The target is a DUF5119 domain-containing protein from Bacteroidales.

Target sequence: MKKQLYILMYGAISALLLASCVKDEVYNTSHPDKGAVSIHVNLPQGMGDYTVEIDGQSVQGSGATIVYPTLLSPGEHNLLMYNHPDGLTIADGIARVNAMADTQSNGNVILPMPGCLYSVSTTCTVTADDTVHIELDPLRRMRDLHFELTVAEGDPERIASVEGVLSGIAGTYTLATESPSREPMTTAPTFTRDGNRVTADTRLLGTADEAQILVLTLRFTDGKVQTIENDLTEMLRTFNTDMQTPLKISGTLLTPTAANPGTATITDWQVQEVVDITIK

Starting binder: MLTEEERKVFMATLYKAEMKRDVKDKEELIEEHKNSTSEEEKAEIEEEFLRATKRYEKNKEFLEALQ

In silico complex, binder last:
């Protein structure tokens, strides 16, 4: 028993190792009817870990090179690559900005500053008994928007707080078509005051098929509240045409005085592209 | 910080402004449709009119939910 079982055990182990080597060989040596895919990712700074999907199967990556773990049939295959930014949920080819945890929003107000989505959608052609090498250049799919309001009338120190909401923005992004949804959502950028400057930042998938309306509510130190409505649609008309360049919207905030009482207003709106060396 | 009532006014202002713009967009689409000579252009305008109607109804739902 021991000698014959030992010989059988060694034979079975050797056969398993040979079968494992043949089956686990990803590179084009013993699978003439299928091919391998080798992927090189030109990693954007700040992208982090990512997923590559081919024909609905996926693999996780973290470095510049990944070999797709399964052999594929010859022909054209669809490839999707995307990262996993905080504040987004990605499923079934759709990236969604998570809703704010505000119980009064009815789920239609989304996070104003999620992590940045990077993705690429492309194809690769697999050749039988060969390895195709593909290079991926993931692109930013979100654009930064900066608000800067300068108080030019009234005492800025009378402004106790500023709250804002911006409507008509995309809540989802379709990875395969590389496009934001036309279905509109709302976001609530955090406005802060420092001296005579009132600023906020938001990161958007794009503008949607609705007007972009900014509503600001100013609370003054005497407890009074004023609400200002501003239609920014024209200033944001080309927002979706360059997702790589941050956009700044600025204006002049005029607040009530004894000599000019009434409702606060914003005038002299300006839009400019921001070239900032801290963005890579 | 805004009170609950102040926040309702704040959000209602947004939804009302969107509904007003949705009505304006629909009025403009009616005029464009009237002046169109292309069957393809007319079909696109009709689709955009439906989208504006859906936006209006969605904003109305949000406004009513604040009540």
């Amino acid at each position: 028993m021991k000698k014959q079982l030992y010989i059988l055990m060694y034979g079975a182990i050797s056969a398993l190792l040979l079968a494992s080597c043949v089956k686990d060989e990803v590179y084009n040596t013993s699978h003439p009817d299928k091919g391998a895919v080798s992927i090189h990712v030109n990693l954007p700074q700040g992208m982090g870990d990512y997923t590559v999907e081919i024909d609905g199967q996926s693999v996780q990556g973290s470095g510049a090179t990944i070999v797709y773990p399964t052999l594929l049939s010859p022909g054209e295959h669809n490839l999707l690559m995307y990262n996993h930014p905080d504040g987004l949920t990605i499923a079934d080819g759709i990236a969604r900005v998570n809703a704010m945890a505000d119980t009064q929003s009815n789920g239609n107000v989304i996070l104003p500053m999620p992590g940045c989505l990077y993705s690429v959608s492309t194809t690769c052609t697999v050749t039988a008994d060969d390895t195709v090498h593909i290079e991926l250049d993931p692109l930013r799919r979100m654009r930064d928007l900066h608000f800067e309001l300068t108080v030019a009338e009234g005492d800025p120190e009378r402004i106790a707080s500023v709250e804002g909401v911006l409507s008509g923005i995309a809540g989802t992004y379709t990875l395969a078509t590389e496009s934001p949804s036309r279905e509109p959502m709302t976001t609530a950028p955090t406005f802060t005051r420092d001296g005579n400057r009132v600023t906020a930042d938001t990161r958007l998938l794009g503008t949607a098929d609705e007007a972009q309306i900014l509503v600001l509510t100013l609370r003054f130190t005497d407890g009074k509240v004023q609400t200002i409505e501003n239609d920014l649609t024209e200033m944001l008309r080309t927002f979706n045409t360059d997702m790589q360049t941050p956009l700044k919207i600025s204006g002049t905030l005029l607040t009530p005085t004894a000599a000019n009482p009434g409702t606060a207003t914003i005038t002299d709106w300006q839009v400019q592209e921001v070239v900032d060396i801290t963005i890579k | 910080m805004l009170t609950e009532e102040e926040r309702k006014v704040f959000m209602a202002t947004l939804y009302k402004a969107e509904m007003k713009r949705d009505v304006k967009d629909k009025e403009e689409l009616i005029e464009e449709h009237k002046n169109s000579t292309s069957e393809e252009e007319k079909a696109e305008i009709e689709e955009e009119f439906l989208r504006a109607t859906k936006r209006y109804e969605k904003n109305k739902e949000f406004l009513e939910a604040l009540q």

Every structure and binding outcome here comes from prediction, and none has been measured.

In the binder's second helix, R55 lies against the target's D209 and E210 and hydrogen-bonds to the backbone of D209. Does R55Y improve predicted recognition of the target? No, it worsens sharply, and the variant cannot be placed on the target with confidence. Tyrosine gives up a positive charge beside an acidic loop, which the starting design may be unable to spare.

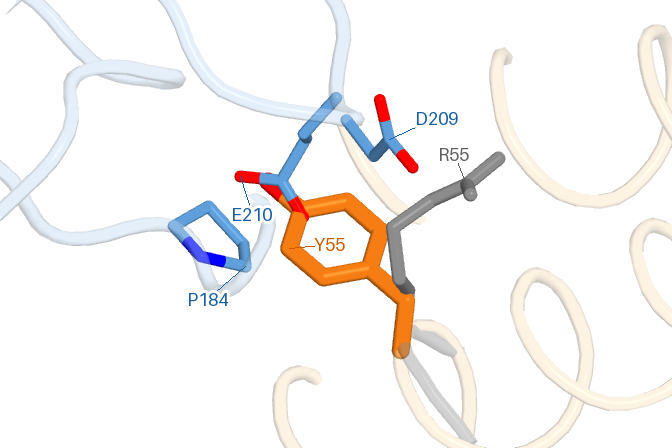
R55Y overlaid on the starting pose near target P184, D209 and E210, with the old side chain gray, the new one orange and target residues blue. Throughout, dashed lines are the polar contacts of just the one model drawn; some don't hold up in repeat predictions, and the text doesn't count them.

One helical turn along, the binder's N59 hydrogen-bonds to the target's E210. Say we engineer N59D into the binder: gain, loss, or no real change in predicted binding? A large loss, with no reliable docking arrangement. Aspartate is about the size of asparagine, but it probably replaces a hydrogen-bond donor with a charge that repels E210.

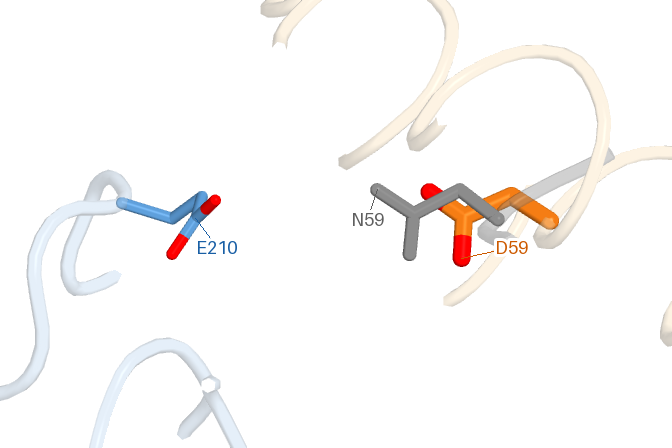
N59D beside the target's E210.

F10, in the binder's first helix, covers the target's strands at E163, G164, V165, V215, L216 and T217. Is predicted binding lower or higher after F10Y? Far lower, and the model settles on no convincing complex. Tyrosine adds only a hydroxyl, but that may be awkward to fit where the ring already lies close against the sheet.

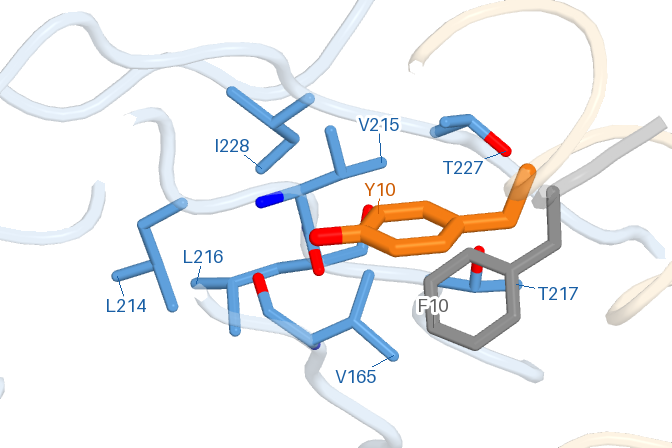
F10Y overlaid on the starting pose, with target residues including V165, V215, L216 and T217.

Later in the same helix, the binder's R21 touches the target's A211, forms a salt bridge with D231 and hydrogen-bonds to T233. With R21S, is modelled binding tightened or loosened? Greatly loosened, by the look of it, and the binder's position becomes uncertain. Serine likely lacks both the reach and the charge to serve this spot, so the starting design is still the incumbent.

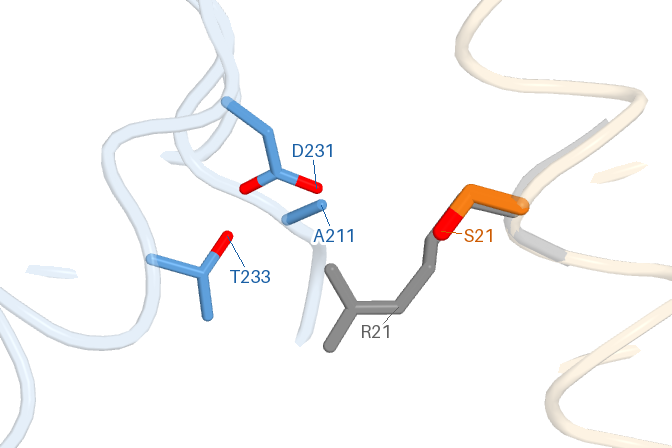
R21S overlaid on the starting pose, with target A211, D231 and T233.

The binder's E18 hydrogen-bonds to the target's S167 and sits against A211, I213 and the similarly charged E210. Does E18V confer better predicted recognition? Yes, recognition improves, and this variant becomes the incumbent. V18 touches E210 and gives up the hydrogen bond. Elsewhere, binder T13 gains contact with target E229, while binder E48 loses its salt bridge to target R182. Removing a negative charge next to E210 seems to be worth more than the polar interactions lost.

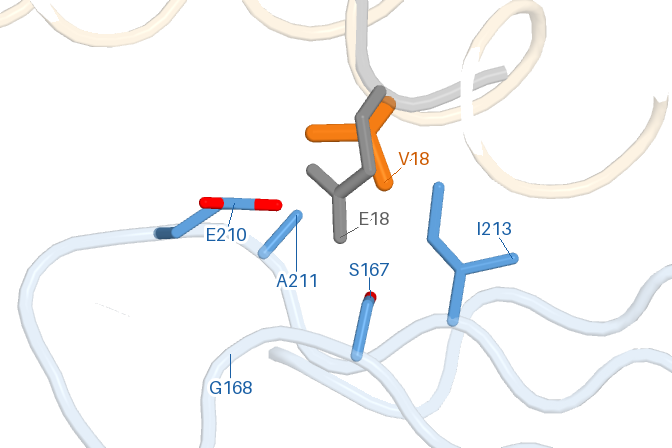
E18V among target S167, E210, A211 and I213.

With V18 in place, the binder's F10 still spans the target's E163 to V165 and V215 to T217. Suppose we introduce F10M: is the forecast a gain, a loss, or no real change? A gain, and M10 is carried forward alongside V18. Methionine keeps to E163, G164 and V165, a smaller footprint than the ring's. The better outcome despite less contact suggests that a slim, flexible side chain lets the helix settle more comfortably on the sheet.

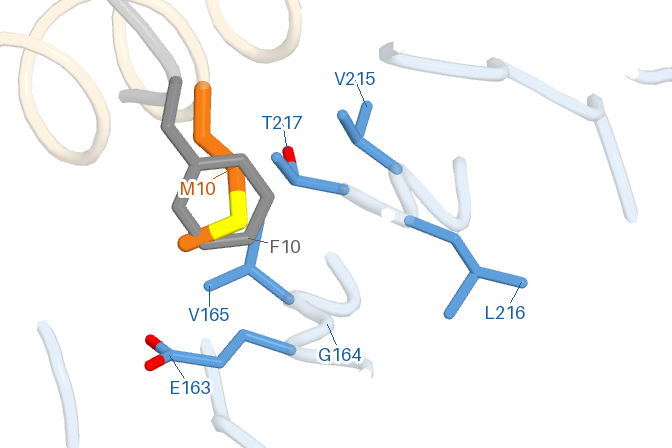
F10M against target E163 to V165 and V215 to T217.

The incumbent's M10 now rests on the target's E163, G164 and V165. Is computed binding lower or higher after M10Y? Lower, so methionine stays. Y10 hydrogen-bonds to E163 and touches V165 and T217. Binder L2 also picks up target V225, but binder R55 loses a salt bridge to target D209. Tyrosine has now fallen short in two backgrounds, which points to a poor fit for a bulky ring here, even when its hydroxyl finds a partner.

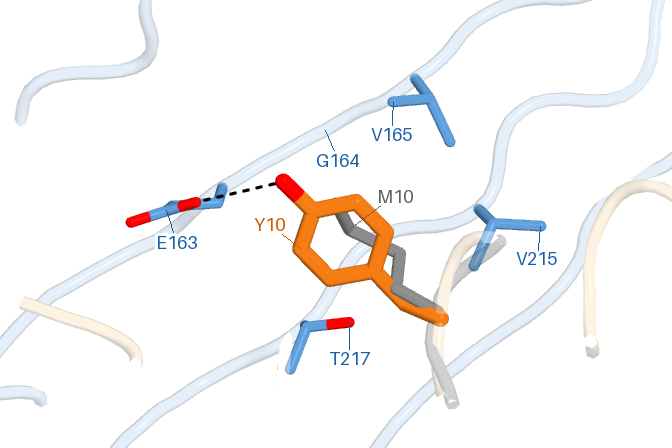
M10Y with target E163, G164, V165, V215 and T217.

Near the end of the binder's second helix, F62 leans on N108 in a target loop. Does F62Y tighten or loosen predicted binding? Seemingly neither, and the incumbent keeps F62. Y62 makes the same contact with N108, so the ring presumably does the work and the hydroxyl adds little.

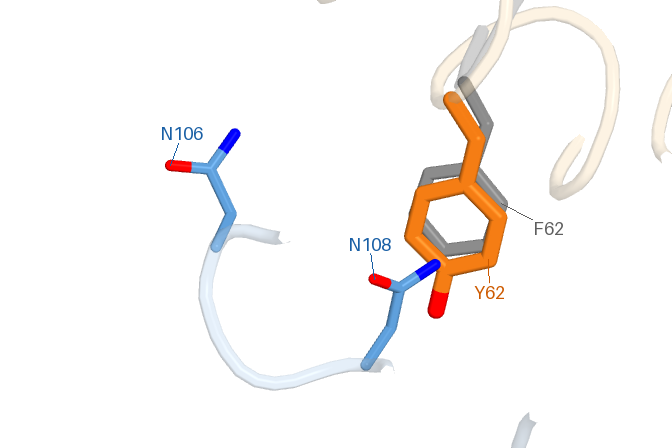
F62Y near target N106 and N108.

In the incumbent, which carries V18 and M10, binder R55 touches the target's D209 and E210, with both a salt bridge to D209 and a hydrogen bond to its backbone. Does R55Y improve predicted recognition in this setting? Yes, it does, and Y55 joins the incumbent. The ring spreads across target E183, P184, D209 and E210, linking two loops. Binder D22 comes into contact with E210, and binder K54 takes over from K58 as the salt-bridge partner of E183.

This same edit was very damaging in the starting design. Perhaps the arginine's charge matters less once E18 is gone from the acidic patch, leaving the ring's broader contact to pay off. Positions 10 and 18 both differ between the two backgrounds, though, so neither can be singled out as the cause.

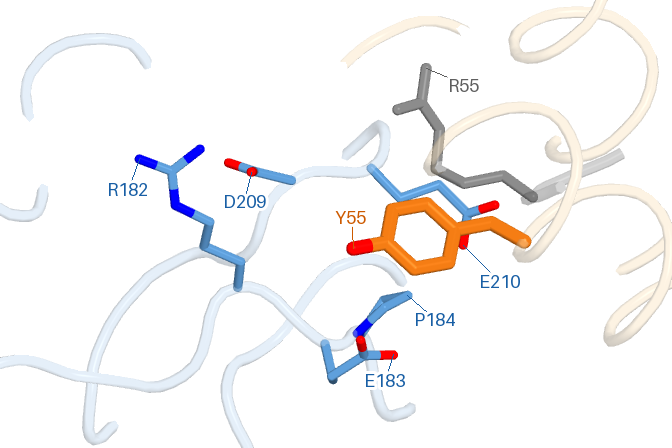
R55Y between target R182, E183 and P184 and target D209 and E210.

In the binder's opening loop, L2 touches the target's E163 and T217 and makes a backbone hydrogen bond to E163. Say we make L2I: gain, loss, or no real change in modelled binding? No real change, and L2 is retained. Isoleucine preserves all of these interactions, suggesting that the site cares little where the side chain branches.

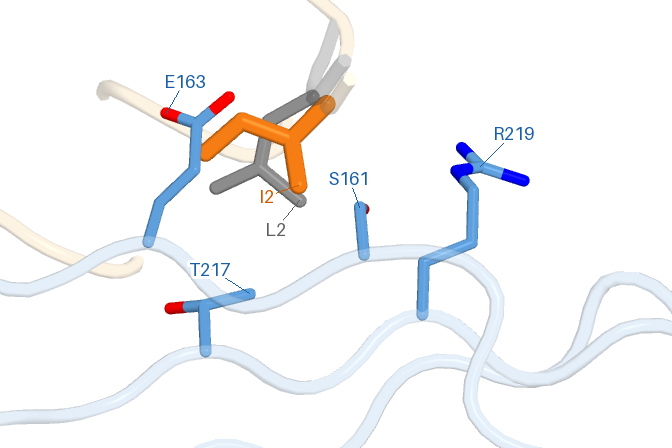
L2I with target S161, E163, T217 and R219.

The binder's M10 currently contacts the target's T217 as well as E163, G164 and V165. Is predicted binding lower or higher after M10A? Neither; it is essentially the same, and M10 remains. Alanine only grazes V165, V215 and T217. Since so much side chain can go without a clear cost, methionine's earlier advantage probably came more from removing the ring than from its own contacts.

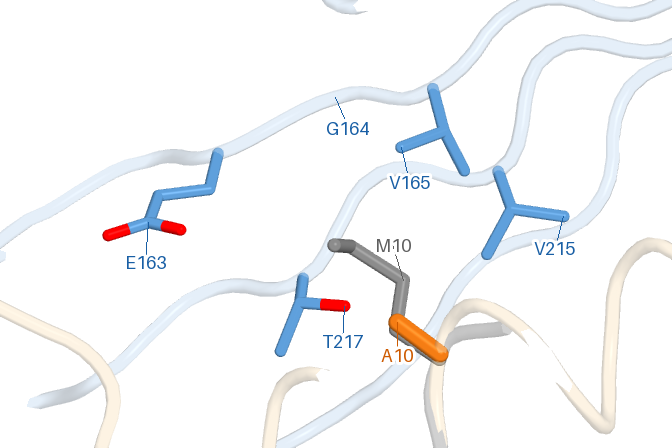
M10A over target E163, G164, V165, V215 and T217.

The binder's Y55 lies across the target's E183, P184, D209 and E210. With Y55F, is computed binding tightened or loosened? Apparently neither, so the incumbent keeps its tyrosine. Phenylalanine meets the same residues, which implies that the aromatic surface matters and the hydroxyl is dispensable.

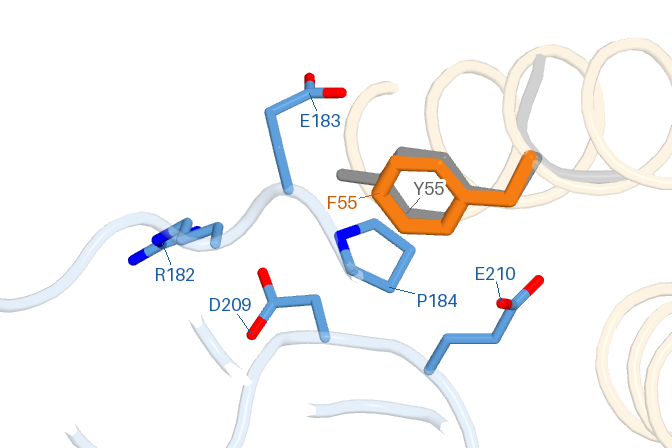
Y55F with target R182, E183, P184, D209 and E210.

The binder's R21 still touches the target's A211, with its salt bridge to D231 and hydrogen bond to T233. Does R21K confer improved recognition in the model? No; recognition is about the same, and R21 stays. K21 keeps only the A211 contact, and binder Y55 loses touch with target E210. Arginine's particular bonds therefore look optional in this design. A long, positive side chain may be enough, although serine was tried only in the starting background, so the comparison is imperfect.

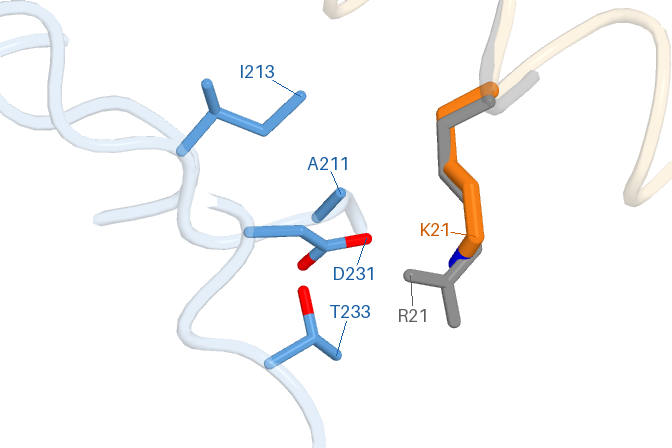
R21K with target A211, I213, D231 and T233.

In the second helix, the binder's R51 forms a salt bridge with the target's D209 while pressing against the positively charged R182. Suppose we engineer in R51A: do we expect a gain, a loss, or no real change in binding? No real change, and the edit is not kept. Alanine makes no consistent contact with the target. Plausibly, the lost attraction and the relieved repulsion roughly cancel.

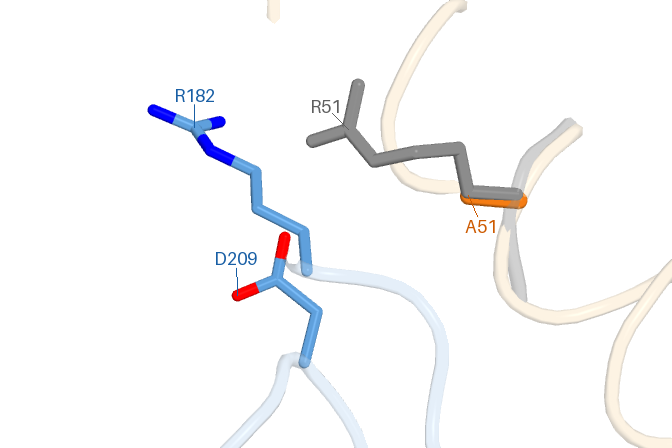
R51A near target R182 and D209.

The best design overall carries E18V, F10M and R55Y. It has a confidently modelled interface and is predicted to bind far better than the starting design.

Final binder: MLTEEERKVMMATLYKAVMKRDVKDKEELIEEHKNSTSEEEKAEIEEEFLRATKYYEKNKEFLEALQ

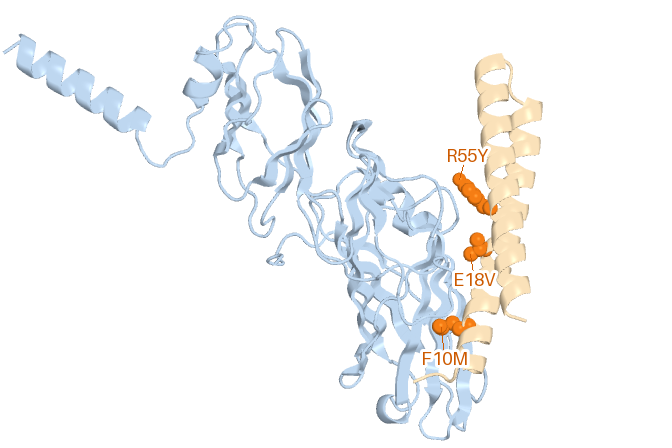
The final complex, with the target pale blue, the binder pale orange and the side chains that differ from the start shown as orange spheres.

For this target, the predictions favor a first helix laid along the sheet and a second helix covering the neighboring loops. Binder L14 and A17 supply nonpolar contact around target I213, with L14 also reaching V165 and V215. Binder E6 and R7 pair with target R219 and E163. None of these binder residues was edited, so their importance is inferred from the structure alone.

Among the positions tested, the models prefer methionine or alanine at binder position 10, valine over glutamate at 18, and a long, positive side chain at 21. Asparagine suits 59, where it can donate a hydrogen bond to target E210. An aromatic ring suits 55, but its benefit appears only with V18 and M10 already present. Binder positions 2 and 62 tolerate close substitutes, and 51 can shrink to alanine. The predictions argue against aromatic bulk at 10, serine at 21 and, most consistently, negative charge at 18 or 59, beside the target's E210.